# Mutating a minibinder against a Dyella DUF2239 protein

Our target was a DUF2239 family protein from Dyella.

Target sequence: MPSPTHQPPPSARGRNIHLFDRHWAWLDAQPISAQATLRRLVERASRDADGHYRKAAAKEDCYFYMRDAGGDRPQFEEAARALFADDRPRLRLCIASWPDDVRARIEAMLGAA

Starting binder sequence: MSEMSEEERKAFKKLKRELRDELFMLFGQFYDADGDKDLLRDVKKALEELLEEFRESIPKFDLEDEEVKKFRKSFLKRLSELREETEEAISQ

Predicted structure:
């Protein structure tokens, strides 16, 4: 008989997932099955209640926009570092000479502080 | 006058963009790790893989070309800085 842990809800999909040994060690120590633990973790993360994943995605999108709009500019690399460090004052200093529409788009992509 | 052909210059610009993008994504991963040592060890491994990719790719171009020399110096400096920051954060 297959394990009861492989009786998913009607809409669920199964895939093989390869994790590092430290991940399996942690999952095996949990009070419920690894599958149930992973589903719960993914559910919580996907709701993104703290906005963490949305912020990370916005920074990456902003990097690619900055690269395309100003990647040859002298302060681009310092601006990129400030972006990923969440150093908004330093970012604004680095891009102060960039076109107004580009700077406005960068601010919009990162949202109000 | 550059000794690299127009084709070689286009290929170099593409490689430069790709390597810089990878490095700056690793800066992002370093800051997103927020001190988590397992994630920082992943960043360290990725940095070593990126360095190896650089070492395999850049000698295909004229190493005496001024644009190539400038990129090599800047890229290696930035990579080394992130590697040092990552190692320091792992050690804390």
């Amino acid at each position: 008989m297959p394990s009861p842990t492989h009786q998913p809800p009607p809409s669920a999909r199964g895939r093989n997932i390869h994790l590092f040994d430290r991940h399996w060690a942690w999952l095996d120590a949990q009070p419920i099955s690894a599958q149930a633990t992973l589903r719960r973790l993914v559910e919580r993360a996907s709701r993104d209640a703290d906005g963490h994943y949305r912020k990370a995605a916005a920074k990456e999108d902003c990097y690619f926009y900055m690269r395309d709009a100003g990647g040859d500019r002298p302060q681009f690399e310092e601006a990129a570092r400030a972006l990923f460090a969440d150093d908004r004052p330093r970012l604004r200093l680095c891009i102060a000479s960039w076109p107004d529409d580009v700077r406005a788009r960068i601010e919009a992509m990162l949202g109000a502080a | 006058m550059s000794e690299m052909s127009e084709e070689e210059r286009k290929a170099f610009k593409k490689l430069k963009r790709e390597l810089r993008d990878e490095l700056f994504m690793l800066f992002g991963q370093f800051y997103d790790a927020d001190g988590d040592k397992d994630l920082l060890r992943d960043v360290k491994k990725a940095l070593e893989e990126l360095l190896e990719e650089f070492r395999e790719s850049i000698p295909k171009f004229d190493l005496e070309d001024e644009e190539v020399k400038k990129f090599r110096k800047s890229f290696l400096k930035r990579l080394s800085e992130l590697r040092e920051e990552t190692e320091e954060a792992i050690s804390q």

Every structure and outcome you will meet here was computed, and none came from a measurement.

## Gly28Val

We began in the binder's first helix with Gly28Val, where the glycine only grazed the target's Phe84. The mutant was predicted to bind worse, so the starting design remained our parent, the best design so far. No reliable binding arrangement emerged. Perhaps a branched side chain needed more room than this spot offered.

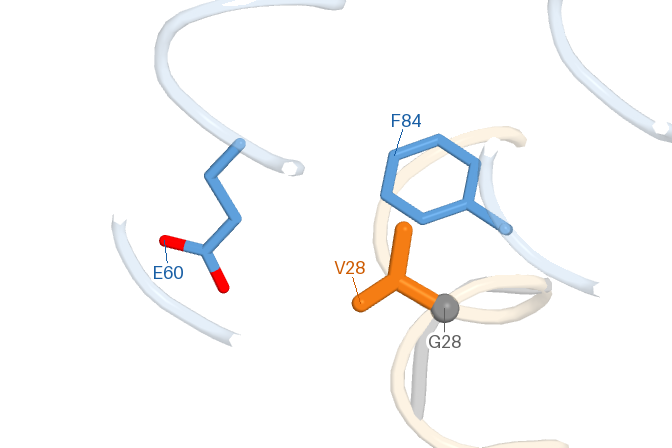
Gly28Val laid onto the parent's pose, with the old side chain gray, the new one orange, and target residues Glu60 and Phe84 blue. Throughout, dashed lines are the polar contacts of just the one model drawn; a bond that most other predictions lack is treated as absent in the text.

## Asp32Asn

Asp32Asn neutralized a first-helix residue that formed a salt bridge with the target's Lys59. The calculation favored this step, and it became the parent. Asn32 only brushed target Ala56 and Lys59, while binder Arg78 lost its bridge to target Glu78. Those contacts did not explain the gain, though shedding a negative charge near the target's Glu60 may have helped.

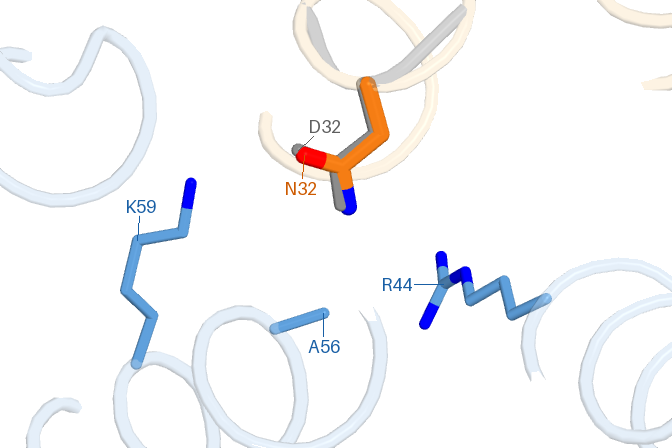
Asp32Asn with target Arg44, Ala56 and Lys59, the old binder laid onto the new pose.

## Asp21Gln and Asp42Glu

This step paired Asp21Gln with Asp42Glu. In the first helix, Asp21 hydrogen-bonded to target Tyr63, formed a salt bridge with Arg67, and rested against both and Phe64. Asp42, in the binder's second helix, had no steady contact in this parent.

The pair was predicted to impair binding severely and was dropped. The binder could not be placed with confidence. Losing the charge facing Arg67 was a plausible cause, but the mutations could not be judged separately.

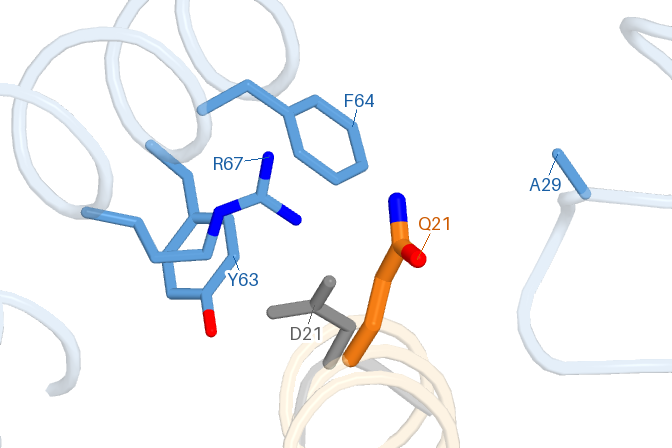
Asp21Gln overlaid on the parent's pose, with target Ala29, Tyr63, Phe64 and Arg67.

## Gly28Asp

Gly28Asp brought us back to the glycine that skimmed target Phe84. It was expected to reduce affinity, and the parent stayed. Again the model gave no convincing complex. With both valine and aspartate disfavored, lack of space seemed a reasonable shared explanation.

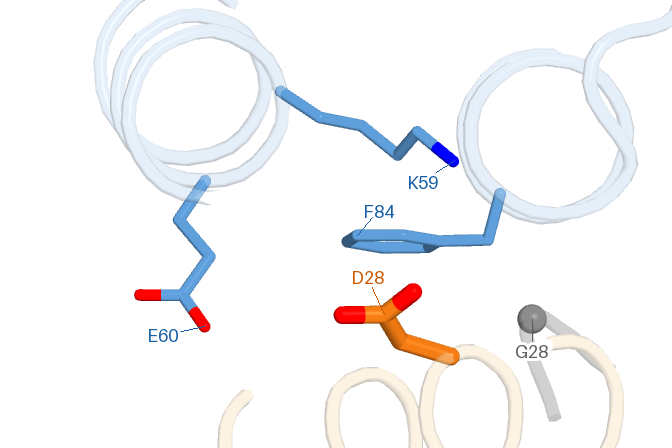
Gly28Asp with target Lys59, Glu60 and Phe84.

## Gln29Leu

Next door, Gln29Leu replaced a glutamine with no lasting target contact. What would you have guessed? It was predicted to bind far worse and was discarded. Its placement was uncertain, and the parent's contacts offered no explanation.

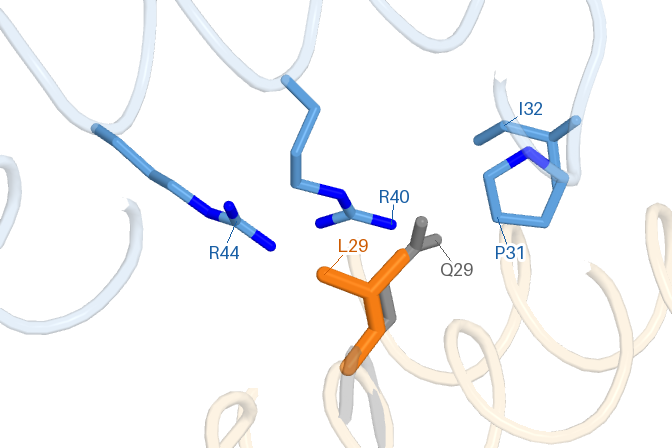
Gln29Leu on the parent's pose, with target Pro31, Ile32, Arg40 and Arg44.

## Arg20Ala

Arg20Ala shortened a first-helix residue that lay against target Phe76 and formed a salt bridge with Glu77. This mutation was predicted to destabilize the complex, so we left it behind. No dependable pose was found. Presumably a methyl group could not cover the surface that arginine had reached.

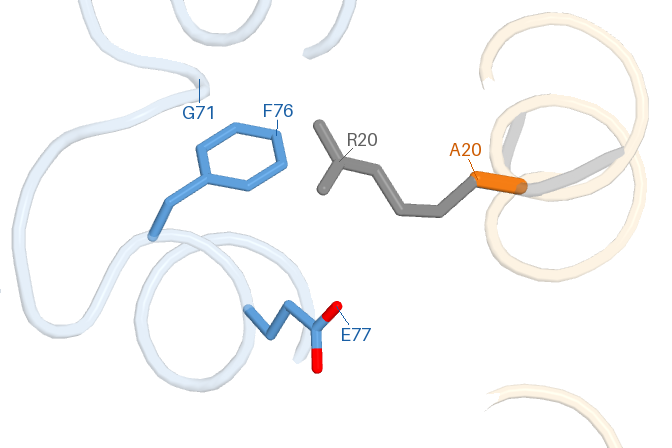
Arg20Ala superimposed on the parent's pose, with target Gly71, Phe76 and Glu77.

## Asp21Asn

Asp21Asn kept roughly the shape of the aspartate touching target Tyr63, Phe64 and Arg67, but removed its charge. The calculation strongly disfavored it, and the parent stood. The model could not settle on a complex. Since asparagine can still hydrogen-bond, this pointed to the charge pairing with Arg67 as the important feature.

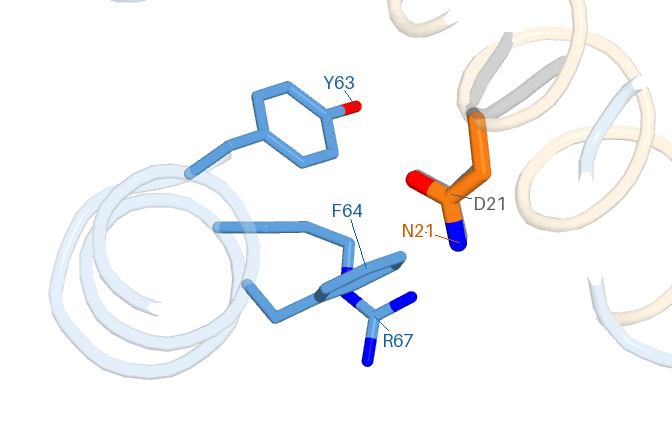
Asp21Asn on the parent's pose, with target Tyr63, Phe64 and Arg67.

## Glu81Ala and Glu85Asp

Over in the third helix, Glu81Ala and Glu85Asp altered glutamates that each formed a salt bridge with the target's Arg81. Together they were expected to reduce affinity sharply, and neither was kept. No trustworthy pose resulted. Removing one acid and shortening the other may have left that arginine poorly paired, although each mutation's share was unknown.

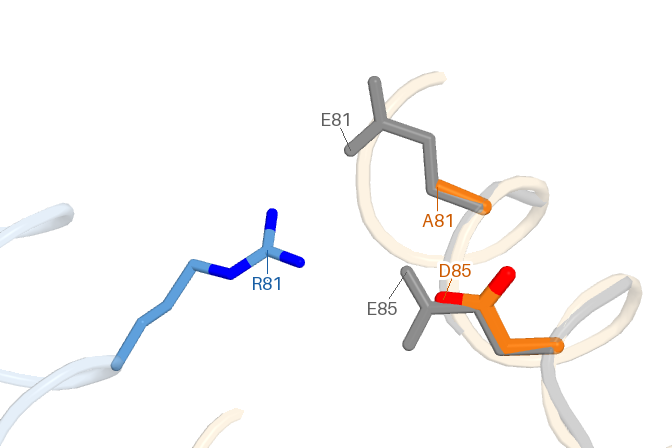
Glu81Ala and Glu85Asp laid onto the parent's pose, with target Arg81.

## Asp21Met

Asp21Met put a flexible, nonpolar side chain where aspartate had engaged target Tyr63, Phe64 and Arg67. It was predicted to impair binding and was set aside. Its binding geometry was unresolved too. The penalty was milder than with asparagine, possibly because methionine offered some packing, but every replacement tried here lacked the negative charge.

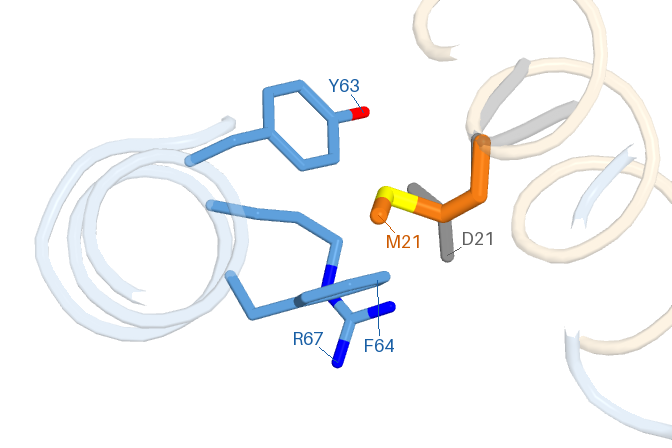
Asp21Met overlaid on the parent's pose, with target Tyr63, Phe64 and Arg67.

## Phe27Tyr

Phe27Tyr added a hydroxyl to a first-helix ring that leaned on target Arg81. The mutant was predicted to bind better and became the parent. Tyr27 kept that contact and also reached target Phe84, while binder Arg78 regained its bridge to target Glu78. A longer aromatic with a polar tip probably suited this partly charged, partly nonpolar patch.

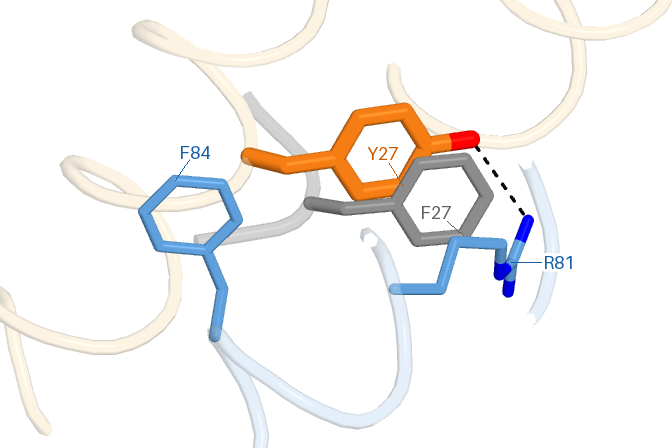
Phe27Tyr with target Arg81 and Phe84.

## Arg20Phe

Then came Arg20Phe. In this parent, the arginine touched target Phe76, paired with Glu77 and hydrogen-bonded to the backbone of Gly71. Predicted binding was about the same, and the parent was retained.

Phe20 rested against Glu77 without those polar bonds. Elsewhere, binder Asp42, Lys45 and Glu81 lost their respective interactions with target Arg22, Phe20 and Arg81. Remember that alanine was disfavored here: a large ring may have compensated through packing where a methyl group could not.

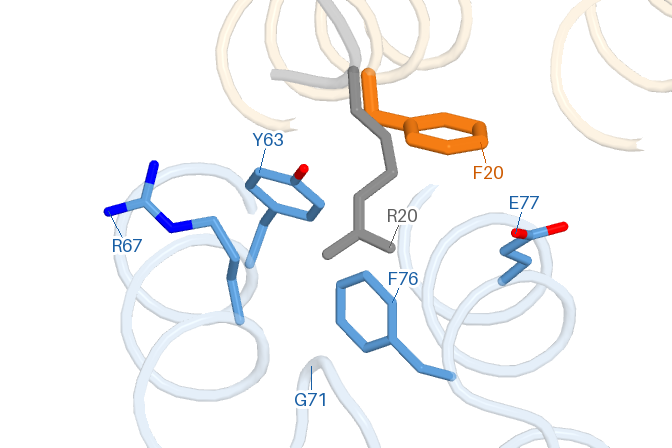
Arg20Phe with target Tyr63, Arg67, Gly71, Phe76 and Glu77.

## Phe24Asn and Glu85Thr

Phe24Asn replaced a first-helix ring nestled against target Tyr63, Glu77 and Ala80, while Glu85Thr removed a salt-bridge partner of target Arg81. This step was predicted to destabilize the complex greatly and went no further. No clear docking emerged. I would suspect the loss of aromatic packing, but Phe24Asn was never tried alone.

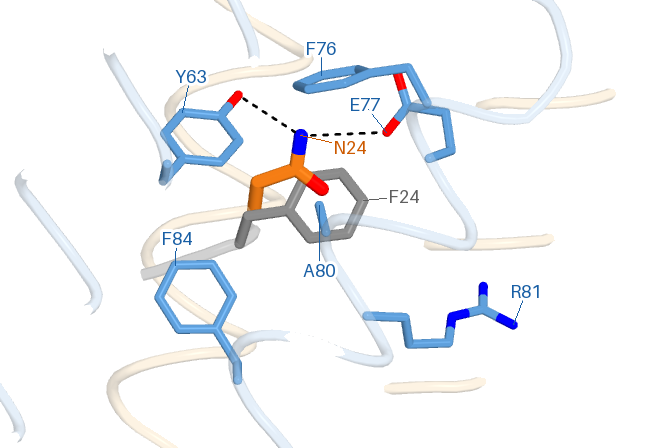
Phe24Asn with target Tyr63, Phe76, Glu77, Ala80, Arg81 and Phe84.

## Arg20Glu and Glu85Gln

Arg20Glu reversed the charge facing target Gly71, Phe76 and Glu77, and Glu85Gln neutralized an acid paired with target Arg81. The combination was predicted to bind far worse, leaving the parent in place.

Glu20 only grazed target Tyr63, Gln85 made no steady contact, and binder Arg78 lost its bridge to target Glu78. Repulsion between Glu20 and the target's Glu77 was a likely contributor, though this step did not isolate it.

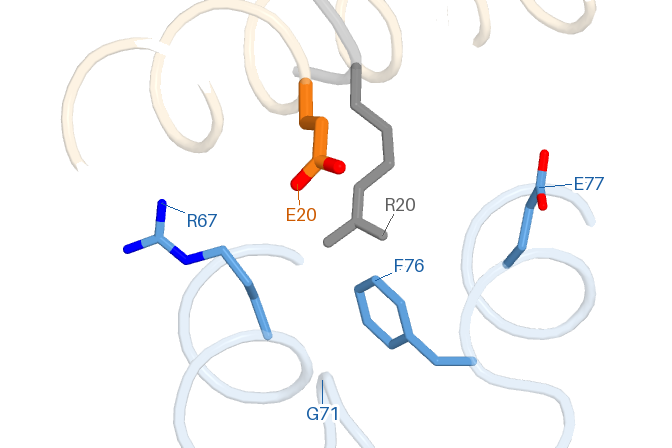
Arg20Glu with target Arg67, Gly71, Phe76 and Glu77.

## Glu56Lys and Arg78Tyr

Glu56Lys changed a second-helix residue with no steady target contact. Alongside it, Arg78Tyr replaced a third-helix arginine that formed salt bridges with target Glu77 and Glu78 but sat near the like-charged Arg81. The pair was expected to enhance affinity greatly, and it became the parent.

Tyr78 packed against target Glu77, Glu78 and Arg81, hydrogen-bonding to both the side chain and backbone of Glu78. Binder Lys56 found no partner. Elsewhere, binder Lys16 gained a bridge to target Asp72, and binder Phe24 and Lys77 drew close to Arg81, the lysine bringing a like charge. Binder Asp21 lost contact with target Phe64, and binder Glu85 lost its bridge.

Trading a repelled arginine for a well-packed ring was a plausible explanation, but the credit belonged to the pair.

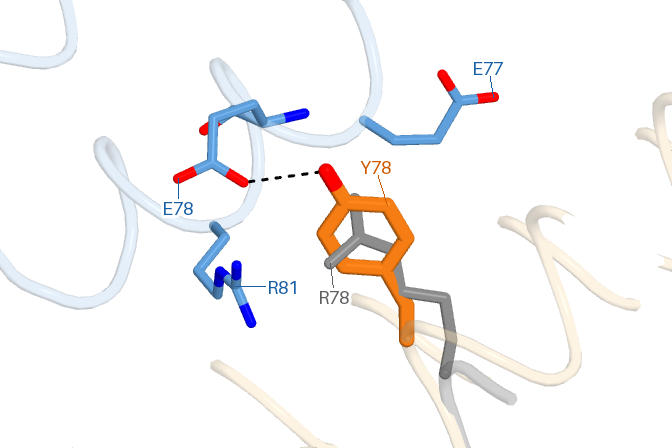
Arg78Tyr with target Glu77, Glu78 and Arg81.

## Glu3Asn

Glu3Asn altered a loop residue near the binder's amino terminus that had no regular contact with the target. The calculation was essentially indifferent, so the parent stayed. Asn3 made no steady contact either, probably lying too far away to matter.

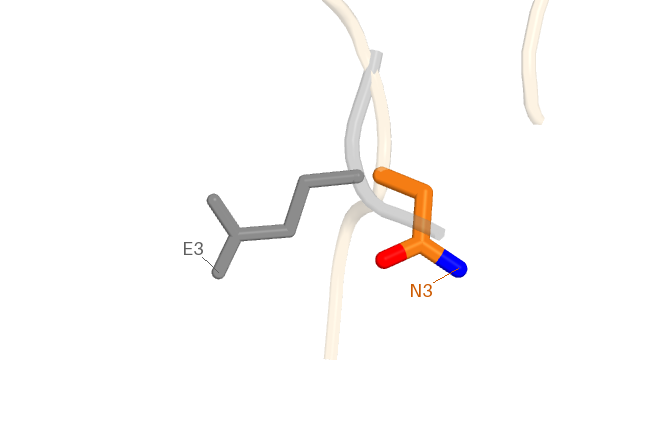
Glu3Asn, with no target residue near enough to draw.

## Gln29Arg and Arg55Lys

Gln29Arg and Arg55Lys changed residues in the first and second helices, neither with a stable target contact. Expected affinity hardly moved, and the mutations were not kept. Neither new side chain engaged the target. Given the leucine result, position 29 may have preferred polar residues.

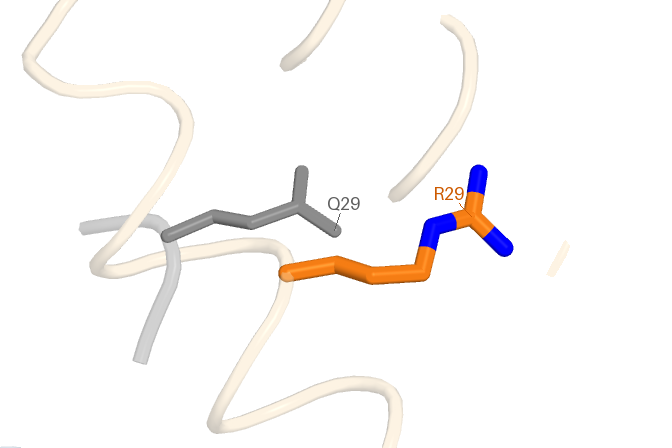
Gln29Arg, with no target residue close enough to show.

## What the target wanted from a binder

The best design carried Phe27Tyr, Asp32Asn, Glu56Lys and Arg78Tyr. It was predicted to bind far better than the start, with a confidently modelled interface.

Final binder sequence: MSEMSEEERKAFKKLKRELRDELFMLYGQFYNADGDKDLLRDVKKALEELLEEFRKSIPKFDLEDEEVKKFRKSFLKYLSELREETEEAISQ

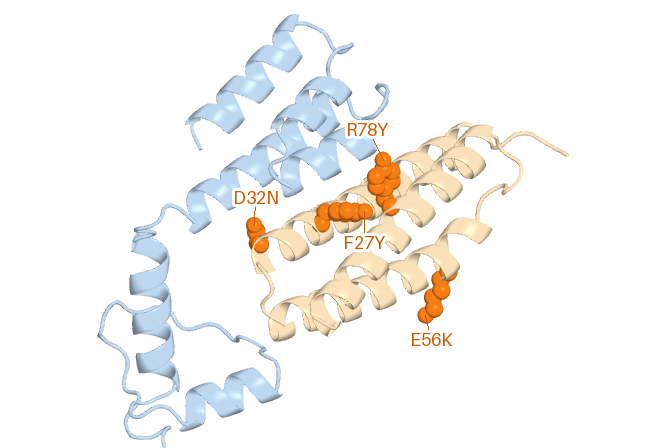
The whole final complex, with the target pale blue, the binder pale orange, and side chains that differ from the start as orange spheres.

So what should you take home? On the binder's first helix, the predictions favored aspartate at 21, facing target Tyr63 and Arg67, and a large residue at 20, either arginine or phenylalanine. They preferred tyrosine at 27 against target Arg81 and Phe84, glycine at 28, and neutral asparagine at 32. Binder Phe24, Met25 and Tyr31 supplied packing across target Tyr63, Phe64, Ala80, Phe84 and Ala85, although none was tested alone.

On the third helix, the favored design set Tyr78, introduced together with Lys56, against target Glu77, Glu78 and Arg81, and kept binder Glu81 paired with that arginine.

The predictions argued against neutralizing Asp21, enlarging Gly28, or placing alanine at 20 or leucine at 29. On the less direct evidence of paired mutations, they also discouraged an acid at 20, a small polar residue at 24, and trimming the acids at 81 and 85 together.